Engineer: The target is an ArsR/SmtB family transcription factor from Pelagibacterium, with this sequence: MTAAGAIEARPPSIATEAQSLVFTALSDATRRAIIERLASNGPMTVGRLSEPFAVSAPAISRHLRVLEMAGLVTRSVDRQWRICTLELDNLKAARAWLDRVVHTGT

The starting minibinder is: PDIFDILIKKYKKEKSKESLEEIVKAMAANPDMDGDGVIRLLKKVVKKNRKEIKKLLKKYFPDWSDEQIDEVMSKV

A model of the two together, with the target as the first chain:
Amino acid sequence: MTAAGAIEARPPSIATEAQSLVFTALSDATRRAIIERLASNGPMTVGRLSEPFAVSAPAISRHLRVLEMAGLVTRSVDRQWRICTLELDNLKAARAWLDRVVHTGT
Amino acid sequence: PDIFDILIKKYKKEKSKESLEEIVKAMAANPDMDGDGVIRLLKKVVKKNRKEIKKLLKKYFPDWSDEQIDEVMSKV
């Protein structure tokens, strides 16, 4: 049982800041659906990736920027194609944190 | 609503070169627009206007070669 009351404040680390970006990115249903689509299909063009989502073109652009800032998606250009690729390292780190918390709480 | 839904509806009503140009110009203004995005939107407006569409793609996507534009048009 943890004691009620204050524990000394610690400044956030760079890893904690990166983790915050990941959880911010995961907080939106459309962004989670984008991640799932890339996980299932592999790399896709922005145009193909965006097809099933009923959100505006500016909203898709903002979602992709948030995912990119969190390190969950990279974009590249191949001639007329803009390719989105899922990056797993930061997702794996977020999962490891969740696993640790879940096991501690059981 | 999405800007493209508005512009496509306007084009289907007006059927003018100017309203078609508005669509292609808006595509080029989107930094995430690519060949598949263009194909998807153009499928909604292509009729007997393929020559005009190709002309507009050359104008608003100057970084795309003639071959790249032809590839996009072959899939529309």

The structures and binding effects discussed here, however plausible, are computed rather than measured.

What does the binder mutation Q68G do?

Analyst: Q68, in helix 5, rests against target R79 and Q80. With glycine there, predicted affinity rises sharply. G68 only grazes Q80, so the glutamine may have been crowding this target loop, and removing it may let the binder settle more comfortably. This mutant becomes the reference, the design on which further mutations are made and judged.

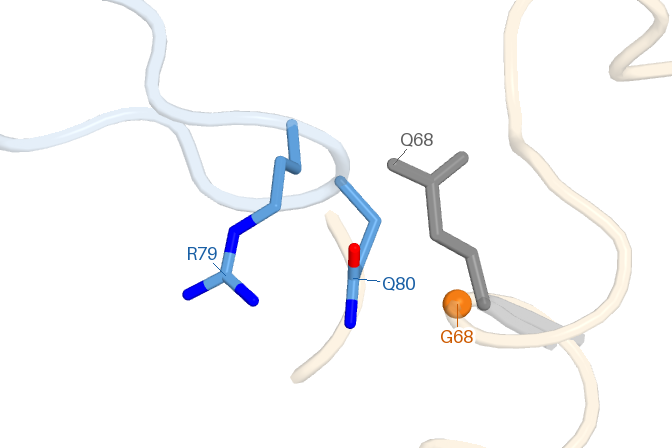
Binder mutation Q68G beside target R79 and Q80, with the old side chain gray, the new residue orange and the target's residues blue. Only one of the repeated predictions is pictured each time, with dashes for its possible hydrogen bonds; the description keeps to bonds found in a majority of the models.

Engineer: What about D34F, in the binder loop before helix 3?

Analyst: D34 hydrogen-bonds to the backbone of target V46, G47 and R82 and lies against W81 and R82. The mutant is predicted to bind far worse. No reliable bound arrangement emerges, probably because phenylalanine brings a bulky ring and no hydrogen-bonding atoms to a spot suited to a small carboxylate.

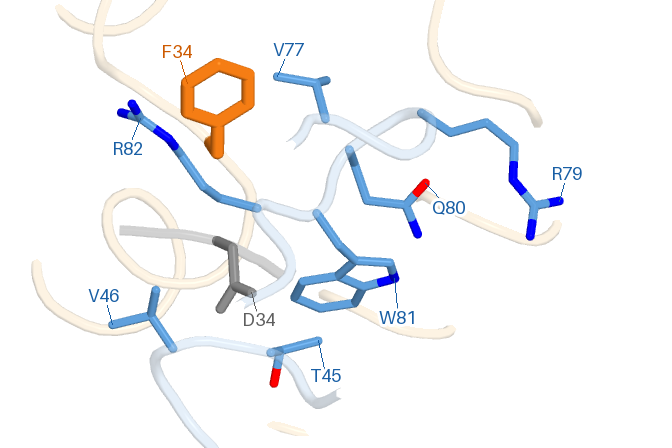
Binder mutation D34F among target residues including V46, W81 and R82.

Engineer: And G35A, next door?

Analyst: G35 sits at the start of binder helix 3, where its backbone hydrogen-bonds to that of target Q80. Alanine is expected to hurt badly. The binder can no longer be placed with confidence, which suggests that the two backbones approach too closely to admit even a methyl group.

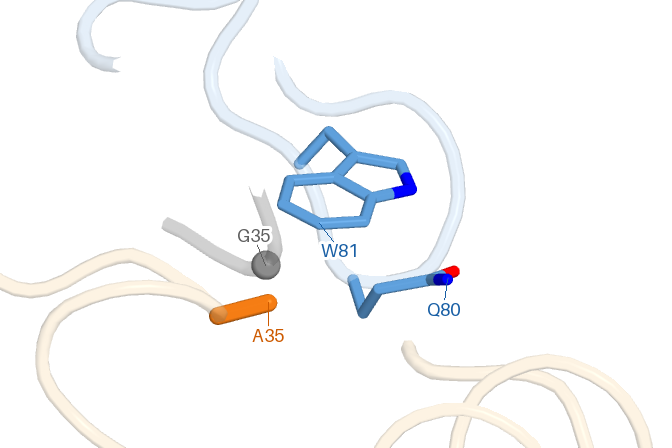
Binder mutation G35A with target Q80 and W81.

Engineer: How do L41Q and K75R fare together?

Analyst: L41, in binder helix 3, has no lasting contact with the target, while K75, in helix 5, brushes target W81. The pair is predicted to be helpful, and both enter the reference. Q41 still makes no steady contact and binder R75 still only brushes W81. The contacts don't explain the gain, and neither mutation can take the credit alone.

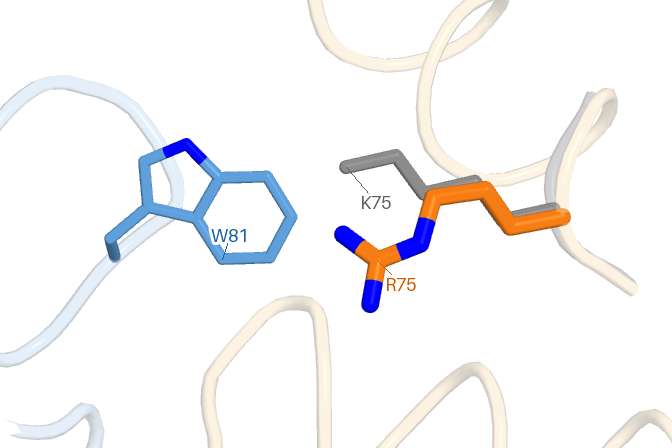
Binder mutation K75R near target W81.

Engineer: What happens with D34T?

Analyst: This replaces the aspartate that ties the binder loop to the backbone of target V46, G47 and R82. Predicted affinity falls steeply, and the complex has no dependable geometry. Threonine is small and polar, so bulk alone cannot explain both results at this position. More likely the site needs the carboxylate, whose charged oxygens can accept several hydrogen bonds at once.

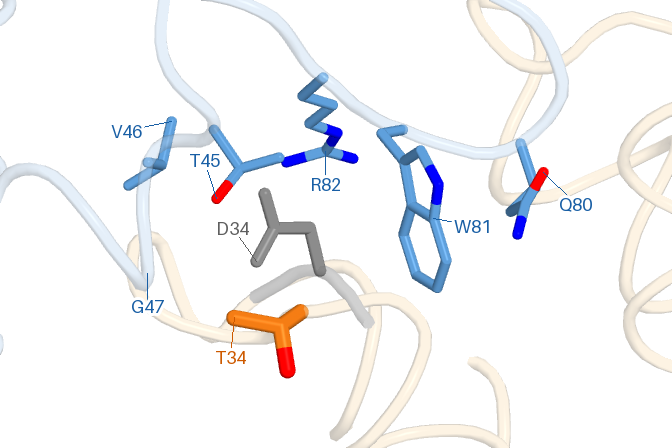
Binder mutation D34T with target V46, G47, W81 and R82 among its neighbours.

Engineer: What does K12L do, over in binder helix 1?

Analyst: K12 makes no sustained contact with the target. The leucine mutant is predicted to bind worse and is set aside. L12 makes none either, so the interface offers no explanation. Trading a charged side chain for a greasy one might affect the binder's own fold or its overall charge.

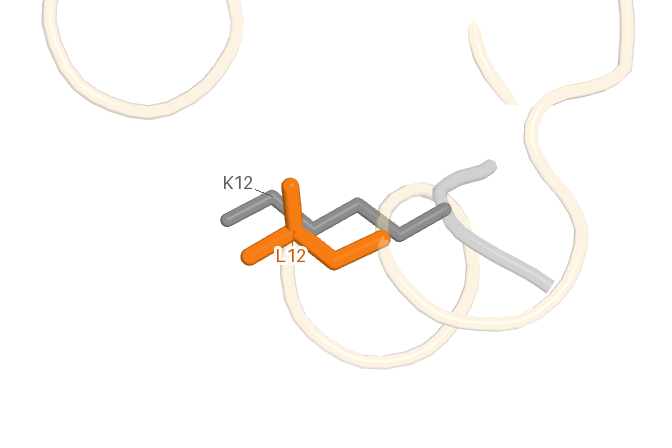
Binder mutation K12L, with no target residue near enough to be drawn.

Engineer: And D32H, in the loop before helix 3?

Analyst: Binder D32 sits against target S61, hydrogen-bonds to it, and forms a salt bridge with the target's R75. Histidine is predicted to be very harmful, leaving no trustworthy binding mode. It is larger and lacks the negative charge, so it probably cannot replace the pairing with arginine.

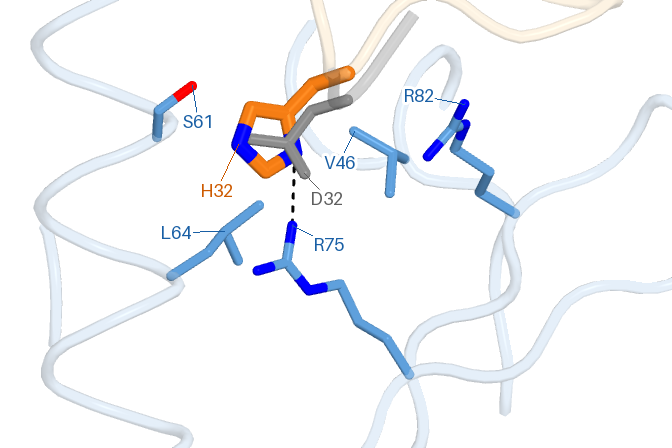
Binder mutation D32H amid target V46, S61, L64, R75 and R82.

Engineer: What about R40K?

Analyst: In the reference, R40 reaches from binder helix 3 to hydrogen-bond with the backbone of target G47 and lie along E51. With lysine, predicted affinity falls a long way, and the binder's placement becomes uncertain. Positive charge alone seems insufficient. Arginine's longer reach and flat guanidinium group, with its several hydrogen-bond donors, may be what fits here.

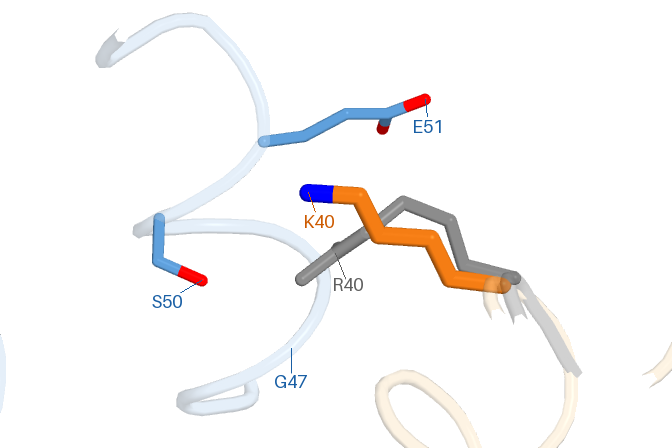
Binder mutation R40K, overlaid on the reference pose, near target G47, S50 and E51.

Engineer: How does E71P turn out?

Analyst: E71, in binder helix 5, hydrogen-bonds to target Q80 and leans on W81. Proline is predicted to be harmless, with binding about the same, so the reference keeps E71. P71 only skims Q80, but contacts appear with target R79: hydrogen bonds from binder S65 and the backbone of W64, and packing from E67. These may offset what is lost, perhaps because proline shifts the start of the helix.

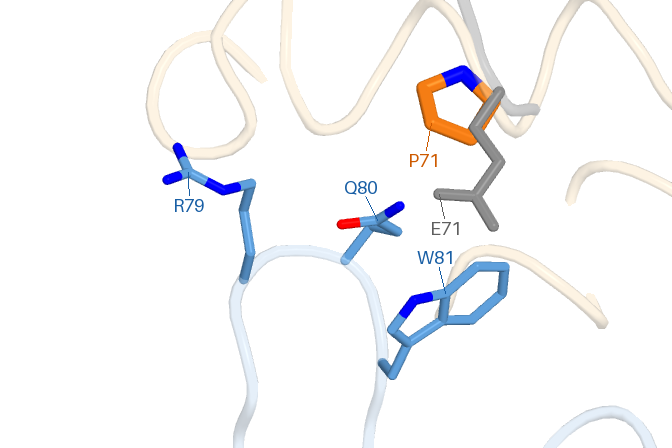
Binder mutation E71P beside target R79, Q80 and W81.

Engineer: What comes of pairing D36E with I39V?

Analyst: Both are in binder helix 3. D36 hydrogen-bonds to target T45 and nestles among T45, G47, R48 and W81, while I39 lightly touches W81. Together the mutations are expected to hurt severely, and no convincing complex forms. Glutamate's extra carbon could push its carboxylate past T45, but the shorter valine may also matter, and the two effects can't be separated.

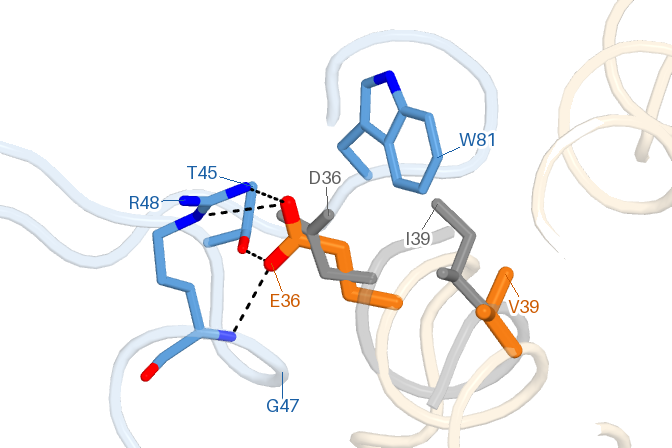
Binder mutations D36E and I39V with target T45, G47, R48 and W81.

Engineer: And K9E with R40Q?

Analyst: K9, in binder helix 1, has no regular partner on the target, while R40 bonds to the backbone of target G47 and rests on E51. This mutant is predicted to bind much worse. Yet Q40 keeps both contacts and E9 gains none, so the contacts alone don't account for it. Both mutations make the binder more negative, and losing arginine's charge near E51 may be costly, though K9E could share the blame.

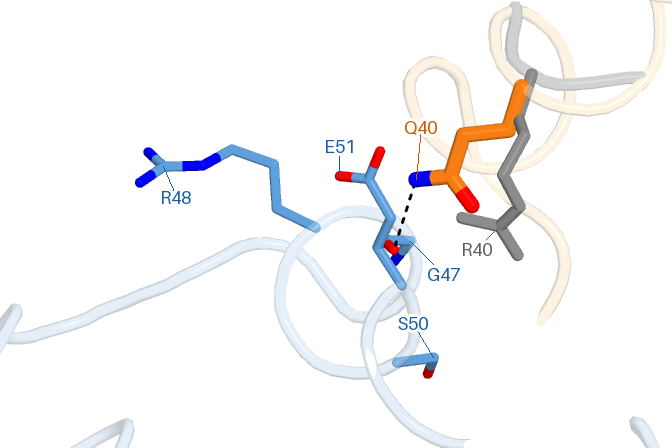
Binder mutation R40Q near target G47, R48, S50 and E51.

Engineer: What do M33N and W64T do in combination?

Analyst: They lie in separate binder loops. M33 hydrogen-bonds through its backbone to target R82, and W64 lies against target Q80. Predicted affinity falls heavily, with no well-defined bound position. Threonine may fail to replace the broad tryptophan ring, or asparagine may reshape the loop carrying binder D32 and D34. Either or both could be responsible.

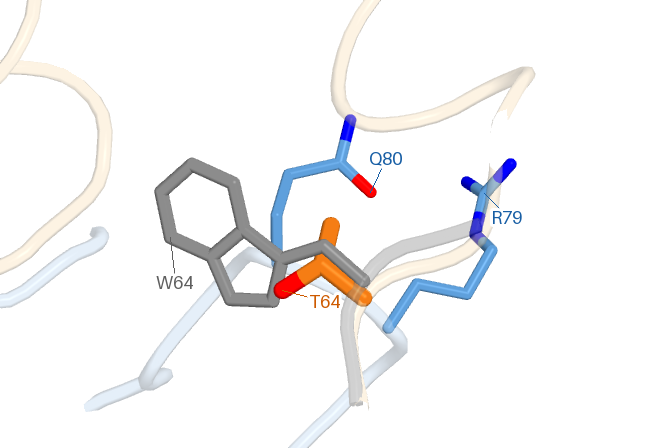
Binder mutation W64T, superimposed on the reference pose, beside target R79 and Q80.

Engineer: What about N30A?

Analyst: N30, in the binder loop before helix 3, makes glancing contact with target A57 and S61. Alanine is expected to help, and it joins the reference. A30 itself just grazes A57, but its neighbours change partners. Binder P31 now sits against target P58 and S61, giving up its backbone hydrogen bond to R82, and binder D32 meets target V46. The smaller side chain plausibly lets the loop lie closer to these target helices.

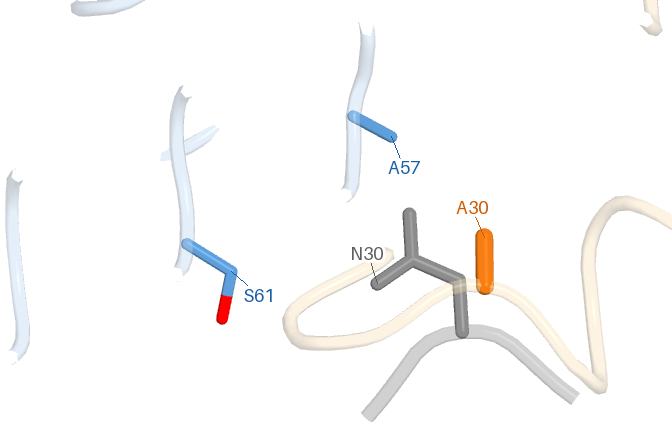
Binder mutation N30A next to target A57 and S61.

Engineer: How does M33Y fare in that same loop?

Analyst: In the current reference, binder M33 has only a faint contact with target R82. Tyrosine is predicted to be harmful, so methionine stays. Y33 packs against target A57, but binder D34 loses its hydrogen bond to the backbone of target V46. The ring may gain its contact by pulling the loop out of position.

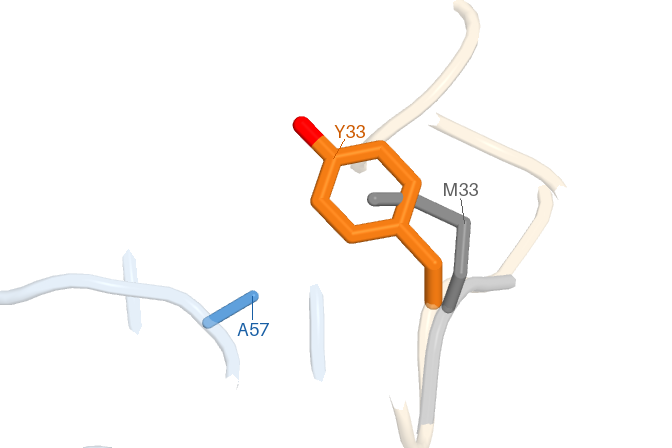
Binder mutation M33Y beside target A57.

Engineer: And G35N?

Analyst: Binder G35 still makes its backbone-to-backbone hydrogen bond with target Q80. The asparagine mutant is predicted to bind far worse. As with alanine, no credible pose results. Since a small nonpolar side chain and a polar one fare alike, the likely requirement is glycine's lack of a side chain, or the backbone freedom that comes with it.

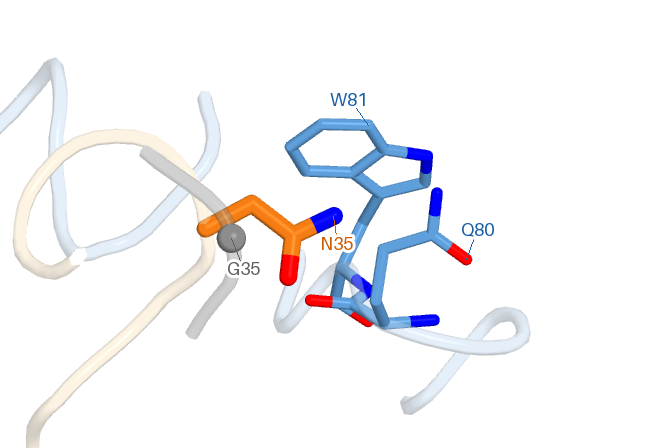
Binder mutation G35N, laid over the reference pose, with target Q80 and W81.

Engineer: What does R75Q do in the binder's helix 5?

Analyst: That arginine, which arrived together with Q41, only brushes target W81. With glutamine, predicted affinity falls, so arginine is kept. Q75 touches W81 just as lightly, leaving no clear cause in the contacts. Positive charge may be useful here, but this doesn't show that arginine beats the original lysine.

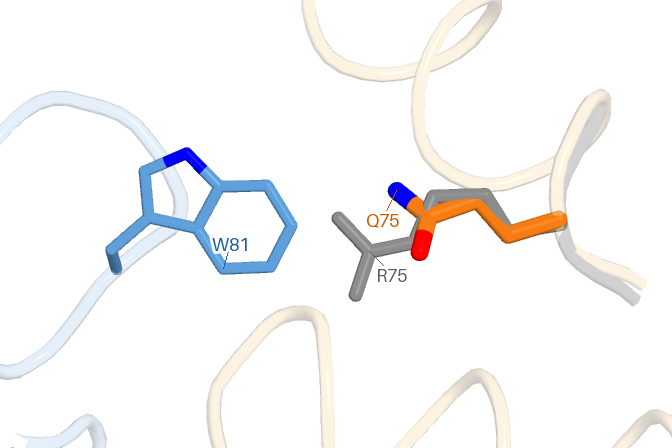
Binder mutation R75Q near target W81.

Engineer: Which design is best overall?

Analyst: The one carrying N30A, L41Q, Q68G and K75R. It is predicted to bind far better than the start, with a confidently modelled interface. Its sequence is: PDIFDILIKKYKKEKSKESLEEIVKAMAAAPDMDGDGVIRQLKKVVKKNRKEIKKLLKKYFPDWSDEGIDEVMSRV

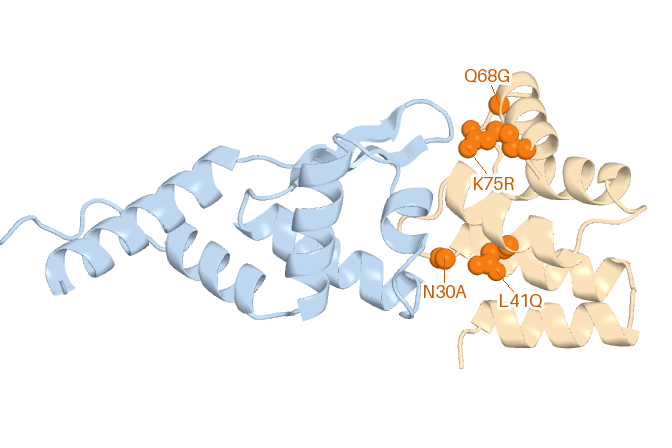
The whole final complex, with the target pale blue, the binder pale orange and the side chains that differ from the start as orange spheres.

Engineer: So what does this target want from a binder?

Analyst: The predictions favor short acidic side chains and a close backbone fit where the binder's loop enters helix 3. In the final design, D32 hydrogen-bonds to target S61 and forms salt bridges with target R75 and R82. D34 holds the backbone of target V46, G47 and R82, and G35 pairs with the backbone of target Q80. D36 bonds to target T45 and I39 rests on target W81, though their importance is seen only jointly. Binder position 40 favors arginine, spanning target G47 and E51.

Around that core, the predictions favor small binder residues: alanine at 30, and glycine at 68, whose backbone ends up hydrogen-bonded to target Q80. Binder W64 and E71 also meet Q80, although E71 appears replaceable when other contacts compensate.

They argue against replacing binder D32, D34 or R40, even where a substitute looks similar, and against adding a side chain at 35 or a tyrosine ring at 33. They also favor keeping binder K12 and R75, even though these make little or no contact with the target.